The target is a phage tail assembly protein, or possibly one domain of it. The binding site is a largely helical surface with a short, exposed loop, and the binder is an antibody Fv.

Target sequence: MPLKPLLLNKKTFTFRDGQSVELHEPTLFQLQKANKAGDDVAQIKSLLFDCTMGELDERFLNGLPLEEFERLAKLVSEFRGIDSKNLDRV

Starting Fv: VH: EVQLVQSGAEVKKPGESLKISCQAFGYTFTDNNIEWIRQMPGQGLEWIGLIDPEESDTNYNENFKGQATLSADKSSSTAYLQWSSLKASDTAMYFCARKPNYVTSTNILDYWGQGTMVTVSS VL: DVVMTQTPLSLPVTPGEPASISCTSGQSLLNYNGDNLLHWYLQKPGQSPKLLIYKASDRASGVPDRFSGSGSGTDFTLKISRVEAEDVGVYFCSQSLQNPFTFGQGTKLEIK

Computed backbone of the complex, before any changes:
Amino acid sequence: MPLKPLLLNKKTFTFRDGQSVELHEPTLFQLQKANKAGDDVAQIKSLLFDCTMGELDERFLNGLPLEEFERLAKLVSEFRGIDSKNLDRV
Amino acid sequence: EVQLVQSGAEVKKPGESLKISCQAFGYTFTDNNIEWIRQMPGQGLEWIGLIDPEESDTNYNENFKGQATLSADKSSSTAYLQWSSLKASDTAMYFCARKPNYVTSTNILDYWGQGTMVTVSS
Amino acid sequence: DVVMTQTPLSLPVTPGEPASISCTSGQSLLNYNGDNLLHWYLQKPGQSPKLLIYKASDRASGVPDRFSGSGSGTDFTLKISRVEAEDVGVYFCSQSLQNPFTFGQGTKLEIK
């Protein structure tokens, strides 16, 4: 029987006004997609979109106060620490 | 064995258009971005833009928007740079290059095409 | 645009001696991961550029140990411990933090 997909770990992020959103860990595909998005901010936006199932879209993110965006950016940067170089090398 | 093979040198007159090809070998074309860089005679490098060949999504240097157009053909594993209405100042070596997917959070260019010399003169 | 400034622009070196190239950026190149998005390319005569060092200090595959990169934030250095004849060419630093990606003017290394 084929293997089933693993459930993705998730965490909650709360904005300064009390609204919240769930972020799930990205799949390998989502990380590779973010890697193709361009500069550093574009990659962060790509991850925020995918990790929130589309709730944090570009329109919403572009309207955030800078301090709130930076809080999100630091949170998703831990996902970008995953390096796929071993996959490319084999 | 990753290789990018570009179309041959071109001599153009001002006002003519340009289309350079960049054919990819030795990897899955749609997995990695193709980026375009030009080098003015005897001088430095200017980034033109990038394309994600899977989605045909592009990002341009704002200085070249309206002049440069990037495209890709998945079936031939080929990326294209088009340049409208050439000027003498567009005389340069034009390179395509690959963005690898093994180094996260950075935009590096690990394989470059051989370059296409474009000379624009009246 | 992030301005990248290299010094020197011309670097004559006797074979076997060390060489050092400086690159400064108009703003910090650290990203949120703490990585310096500063890279070095070598363009040998008549060839296309080749990646030499990425993220300030990581050698690309096949690059000899005599090449090393250092620095953080805005000030970076490429060092060649013992220059060989095959090292002749133009060295470029580049940044990939912010669109448009930009390059230094290049440092031409020549053997004398």

Numbering is sequential along each chain. Initially, heavy T30, N33 and D52 surround target K36, CDR-H3 and CDR-L1 reach target R80, and CDR-L3 lies against target D39 and D40. Every structure and binding outcome here comes from computation, not experiment. Each mutant is built on the baseline, the best design up to that point.

## Heavy S105A

Heavy S105A yields a binder predicted to grip the target more firmly than the starting Fv, and becomes the baseline. This CDR-H3 residue still packs against target R80 and gains a backbone hydrogen bond to target N35. Since that bond needs no particular side chain, a small loop shift may be responsible.

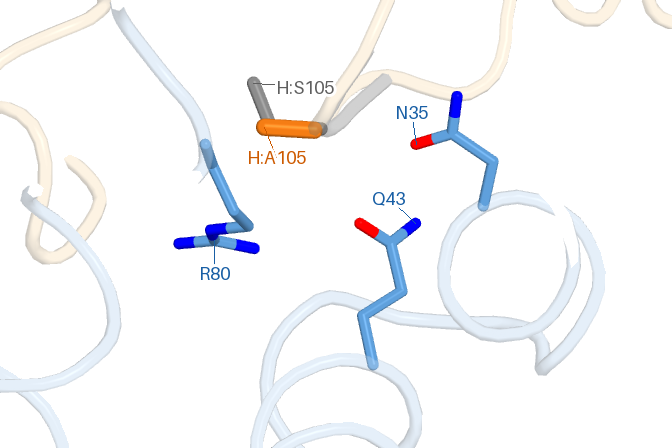
Heavy S105A near target N35 and R80, with the old side chain gray, the new one orange and target residues blue. Here and below, any dashes link polar atoms that lie close in one sampled model; the text counts only contacts that most of the models share.

## Heavy T104D

The heavy T104D mutant is predicted to bind worse than the baseline. The CDR-H3 threonine rests against target S84, whereas aspartate lands near target D83. In this pose, repulsion between the carboxylates is a likely cost. The baseline stays.

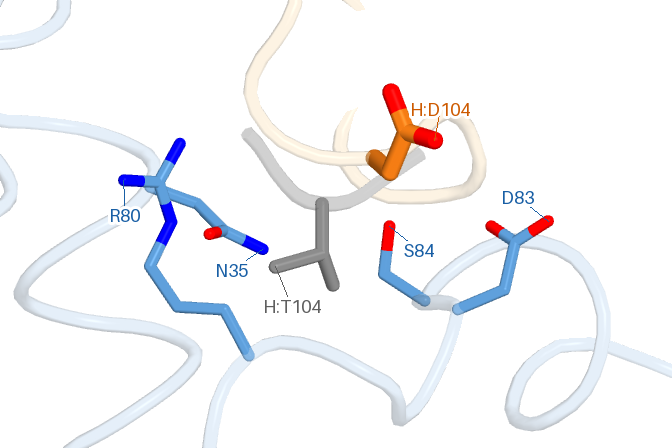
Heavy T104D beside target R80, D83 and S84.

## Light N33F

For predicted binding, light N33F is strongly detrimental and is dropped. The CDR-L1 asparagine hydrogen-bonds to target R80 and the backbone of target S77. Phenylalanine's ring can make neither bond, but without a reliable model of the complex the cause remains uncertain.

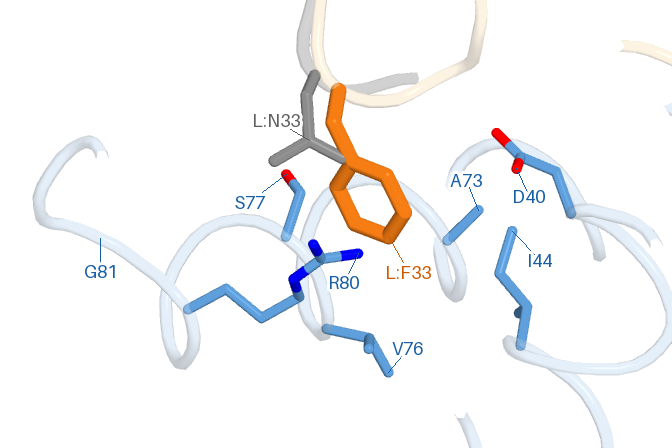
Light N33F among target I44, S77 and R80.

## Heavy N101Y

Heavy N101Y is expected to weaken the complex and is not kept. The CDR-H3 asparagine only grazes target Q32 and N35, while tyrosine packs against Q32 and K36 and bonds to N35 through its backbone. However, heavy A105 leaves target R80, and light N33 trades the backbone of target S77 for its side chain. The ring may displace its neighbors.

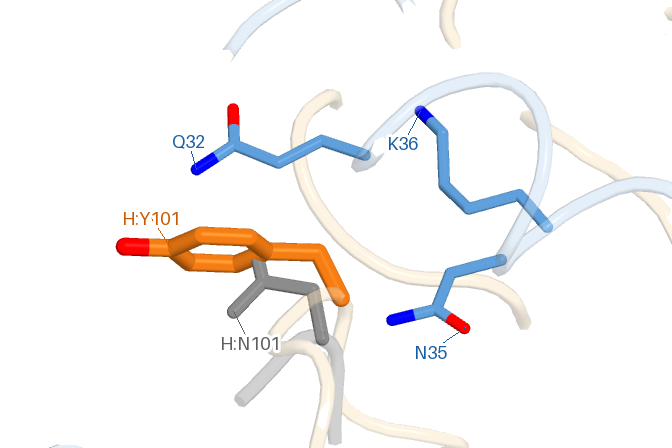
Heavy N101Y with target Q32, N35 and K36.

## Heavy T104Q, light N31D and N99R

Together, heavy T104Q, light N31D and light N99R give a much looser predicted grip, so the baseline stands. Heavy Q104 extends along target R80 to S84, and light R99 in CDR-L3 adds a salt bridge to target D39. Against that, light D31 in CDR-L1 brings negative charge near target D40, and heavy A105 loses target R80. These may outweigh the gains, though no mutation is isolated.

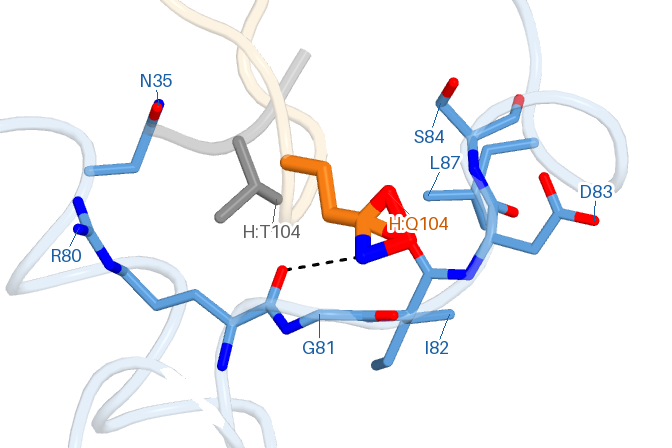
Heavy T104Q along target R80 to S84.

## Heavy T104D, light N31S and N33F

The mutant combining heavy T104D, light N31S and light N33F is predicted to bind better and becomes the baseline. Heavy D104 now forms a salt bridge with target R80 and a hydrogen bond to S84. Light F33 exchanges hydrogen bonds for packing that extends to the hydrophobic target residues I44 and L47. Light S31 just brushes target D40, which light Y32 now engages.

T104D and N33F each fare poorly alone. Perhaps the smaller serine makes room, or aspartate takes over R80 from the lost asparagine, but the credit belongs to the combination.

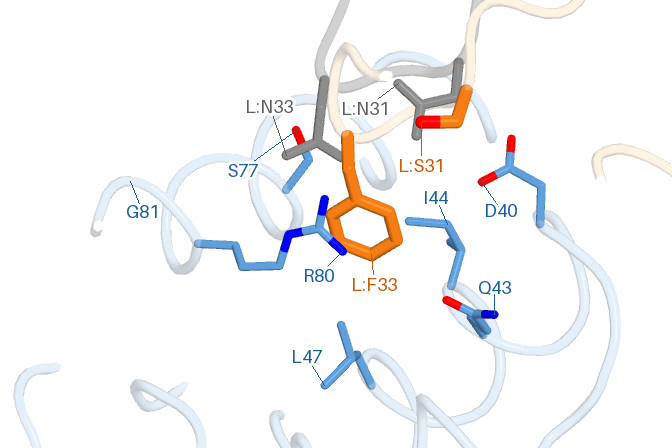
Light N33F and N31S near target D40, I44, L47 and R80.

## Light Y32T and N99A

Pairing light Y32T with light N99A is detrimental to predicted binding, and neither is kept. Alanine preserves position 99's contacts with target D39. In CDR-L1, threonine hydrogen-bonds to target D40 but gives up the tyrosine's contacts with F69, E70 and S77, while light F33 loses target L47. Reduced aromatic coverage is a plausible explanation.

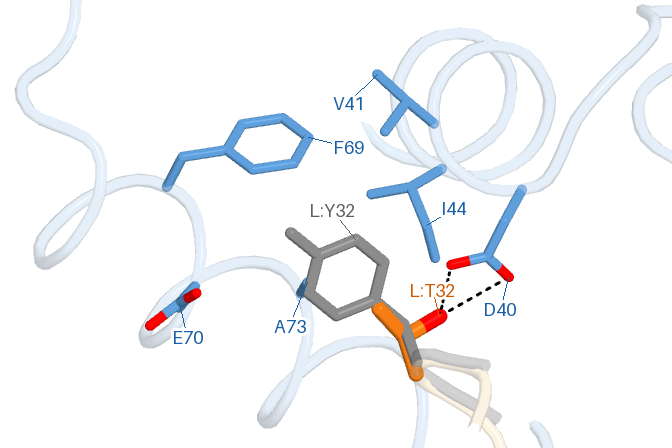
Light Y32T facing target D40, I44, F69 and A73.

## Heavy D104I and light F33Y

Heavy D104I with light F33Y is expected to weaken the complex greatly, leaving the baseline in place. Tyrosine covers the same target residues as phenylalanine. Isoleucine reaches target L31 and N35 but forfeits the R80 salt bridge and S84 hydrogen bond. Those losses could matter, as could a hydroxyl in a hydrophobic patch.

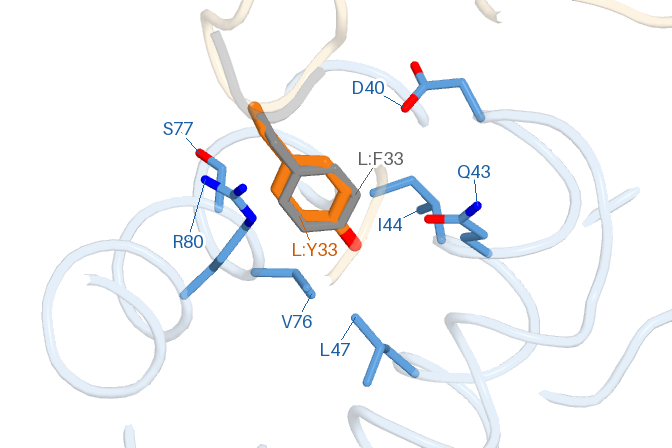
Light F33Y against target I44, L47, S77 and R80.

## Heavy D52K, N101S and Y102R

Heavy D52K, N101S and Y102R yield a binder predicted to hold far less firmly, and are discarded. No dependable pose emerges. In the baseline, heavy D52 in CDR-H2 forms a salt bridge with target K36, heavy N101 packs against that lysine, and heavy Y102 touches target N35 and D88. Charge reversal beside K36 is a natural suspect.

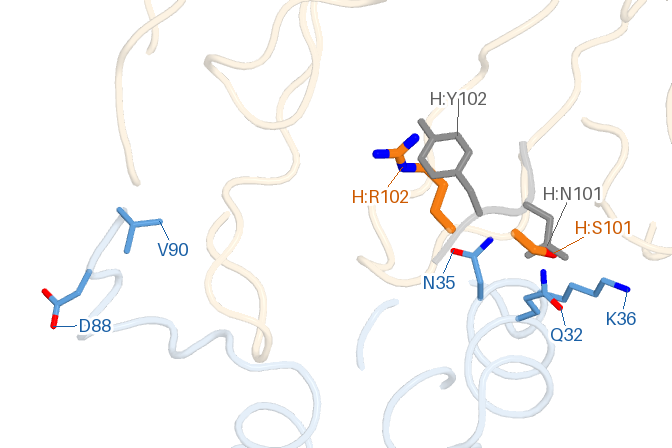
Heavy N101S and Y102R near target N35, K36 and D88.

## Heavy D104L and light F101I

The heavy D104L, light F101I mutant is predicted to bind far worse and is set aside. Leucine cannot form the salt bridge to target R80, and isoleucine replaces the CDR-L3 ring lying against target D39. The pose is too uncertain to explain the result.

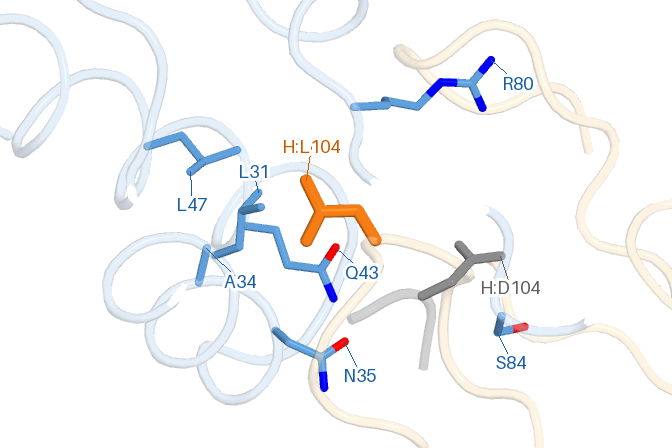
Heavy D104L near target N35, R80 and S84.

## Light Q98S

As far as predicted binding goes, light Q98S is about neutral, and the baseline keeps glutamine. Both residues merely skim target D39, suggesting that this CDR-L3 side chain contributes little.

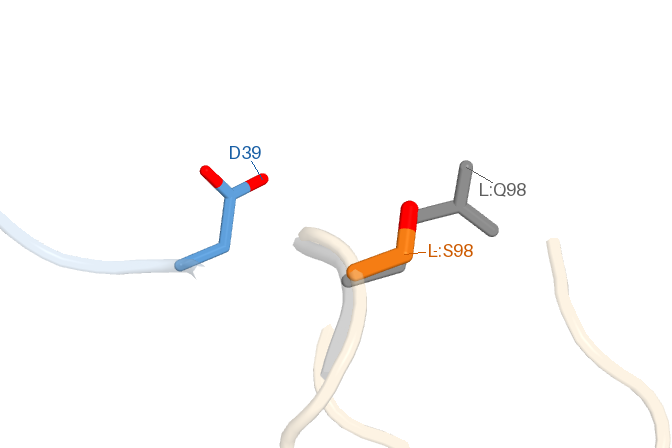
Light Q98S beside target D39.

## Heavy A105S and T106P

Heavy A105S with T106P is expected to strengthen the complex and becomes the baseline. Alanine by now hardly touches target N35, whereas the restored serine hydrogen-bonds to it through both backbone and side chain. Heavy K99 loses a bond to N35's backbone. Position 106 makes no lasting target contact either way, but proline may stiffen CDR-H3 and position the serine.

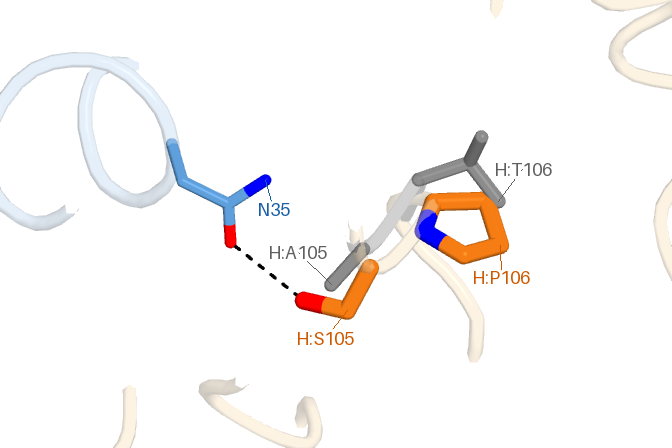
Heavy A105S and T106P beside target N35.

## Heavy L50R and light Q98K

Heavy L50R with light Q98K gives a less firm predicted grip and is not carried forward. In CDR-H2, leucine grazes target G38, while arginine packs against it and bonds to the backbone of target A37. Light K98 stays marginal to target D39. Contacts around target N35 rearrange, but none clearly explains the decline.

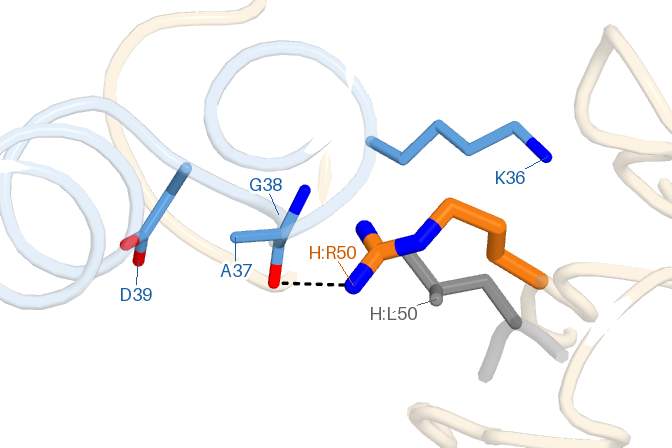
Heavy L50R near target A37 and G38.

## Heavy N59T, light F33Q and Y54S

The mutant carrying heavy N59T, light F33Q and light Y54S is predicted to bind worse, so the baseline holds. Heavy 59 in CDR-H2 stays peripheral, and light framework position 54 has no stable target contact. Light Q33 hydrogen-bonds to target R80 but surrenders the ring's packing against Q43, I44, L47, S77 and R80, probably the main cost.

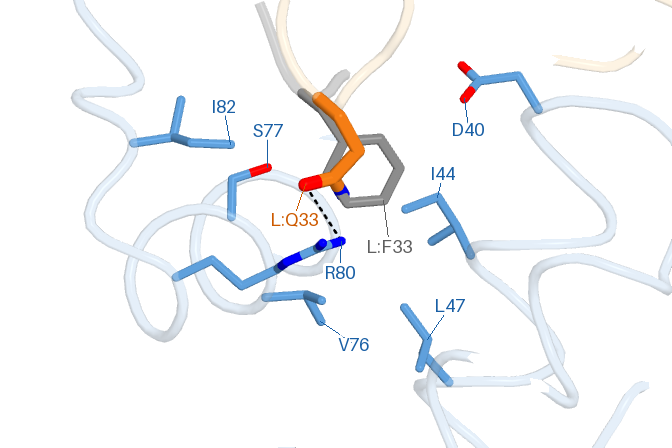
Light F33Q among target I44, L47, S77 and R80.

## Heavy N59M, Y102L and light F101K

Heavy N59M, heavy Y102L and light F101K are jointly detrimental to predicted binding and are dropped. Heavy M59 loses a faint contact with target A37 and G38, while heavy L102 gains a backbone bond to target N35. Light K101 abandons target D39 despite their opposite charges, and heavy T30 and N33 lose contacts with target K36. Loosening both sites may explain the result.

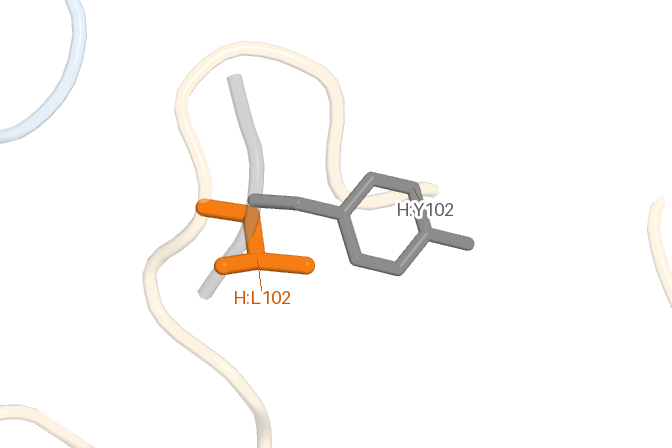
Heavy Y102L, with no target residue close enough to draw.

## Heavy N32Y

Heavy N32Y is expected to weaken the complex severely and is not kept. The CDR-H1 asparagine scarcely touches target K36, and the mutant has no trustworthy pose. A bulky ring might disturb the neighboring heavy T30 and N33, but that is conjecture.

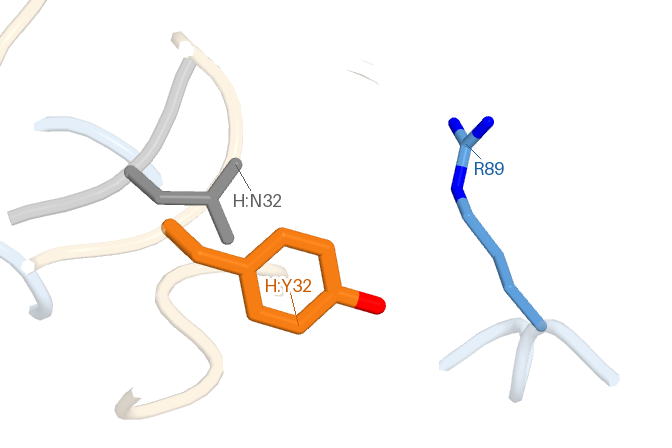
Heavy N32Y with target R89.

## The resulting design

The best design carries heavy T104D and T106P and light N31S and N33F, with heavy 105 back to serine. It has a confidently modelled interface and is predicted to bind far better than the starting Fv.

Final Fv: VH: EVQLVQSGAEVKKPGESLKISCQAFGYTFTDNNIEWIRQMPGQGLEWIGLIDPEESDTNYNENFKGQATLSADKSSSTAYLQWSSLKASDTAMYFCARKPNYVDSPNILDYWGQGTMVTVSS VL: DVVMTQTPLSLPVTPGEPASISCTSGQSLLSYFGDNLLHWYLQKPGQSPKLLIYKASDRASGVPDRFSGSGSGTDFTLKISRVEAEDVGVYFCSQSLQNPFTFGQGTKLEIK

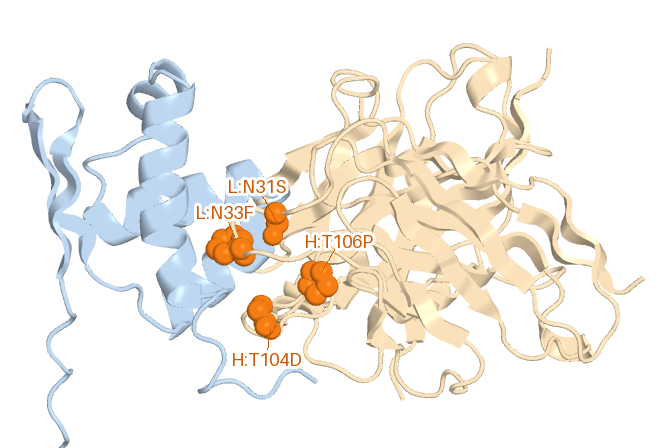
The final complex, with the target pale blue, the binder pale orange and side chains that differ from the start as orange spheres.

The predictions favor aromatic side chains at light 32 and 33, tyrosine and phenylalanine, covering target I44, L47, F69 and A73. Target K36 suits an acidic partner at heavy 52, supported by heavy T30, N33 and N101. Target N35 takes hydrogen bonds from heavy K99 and S105, with proline following the serine. Target D39 and D40 rest against light L97, N99 and F101, whose hydrogen bonds use the backbone.

Context matters: heavy D104 and light F33 are favored only when introduced together with light S31, and D104's salt bridge is not among the final model's main contacts. The predictions argue against added bulk at heavy 32 or 101. More tentatively, since the evidence comes from combined mutations, they disfavor hydrophobic residues at heavy 104, removing the light-chain rings, and placing like charges beside target K36 or D40.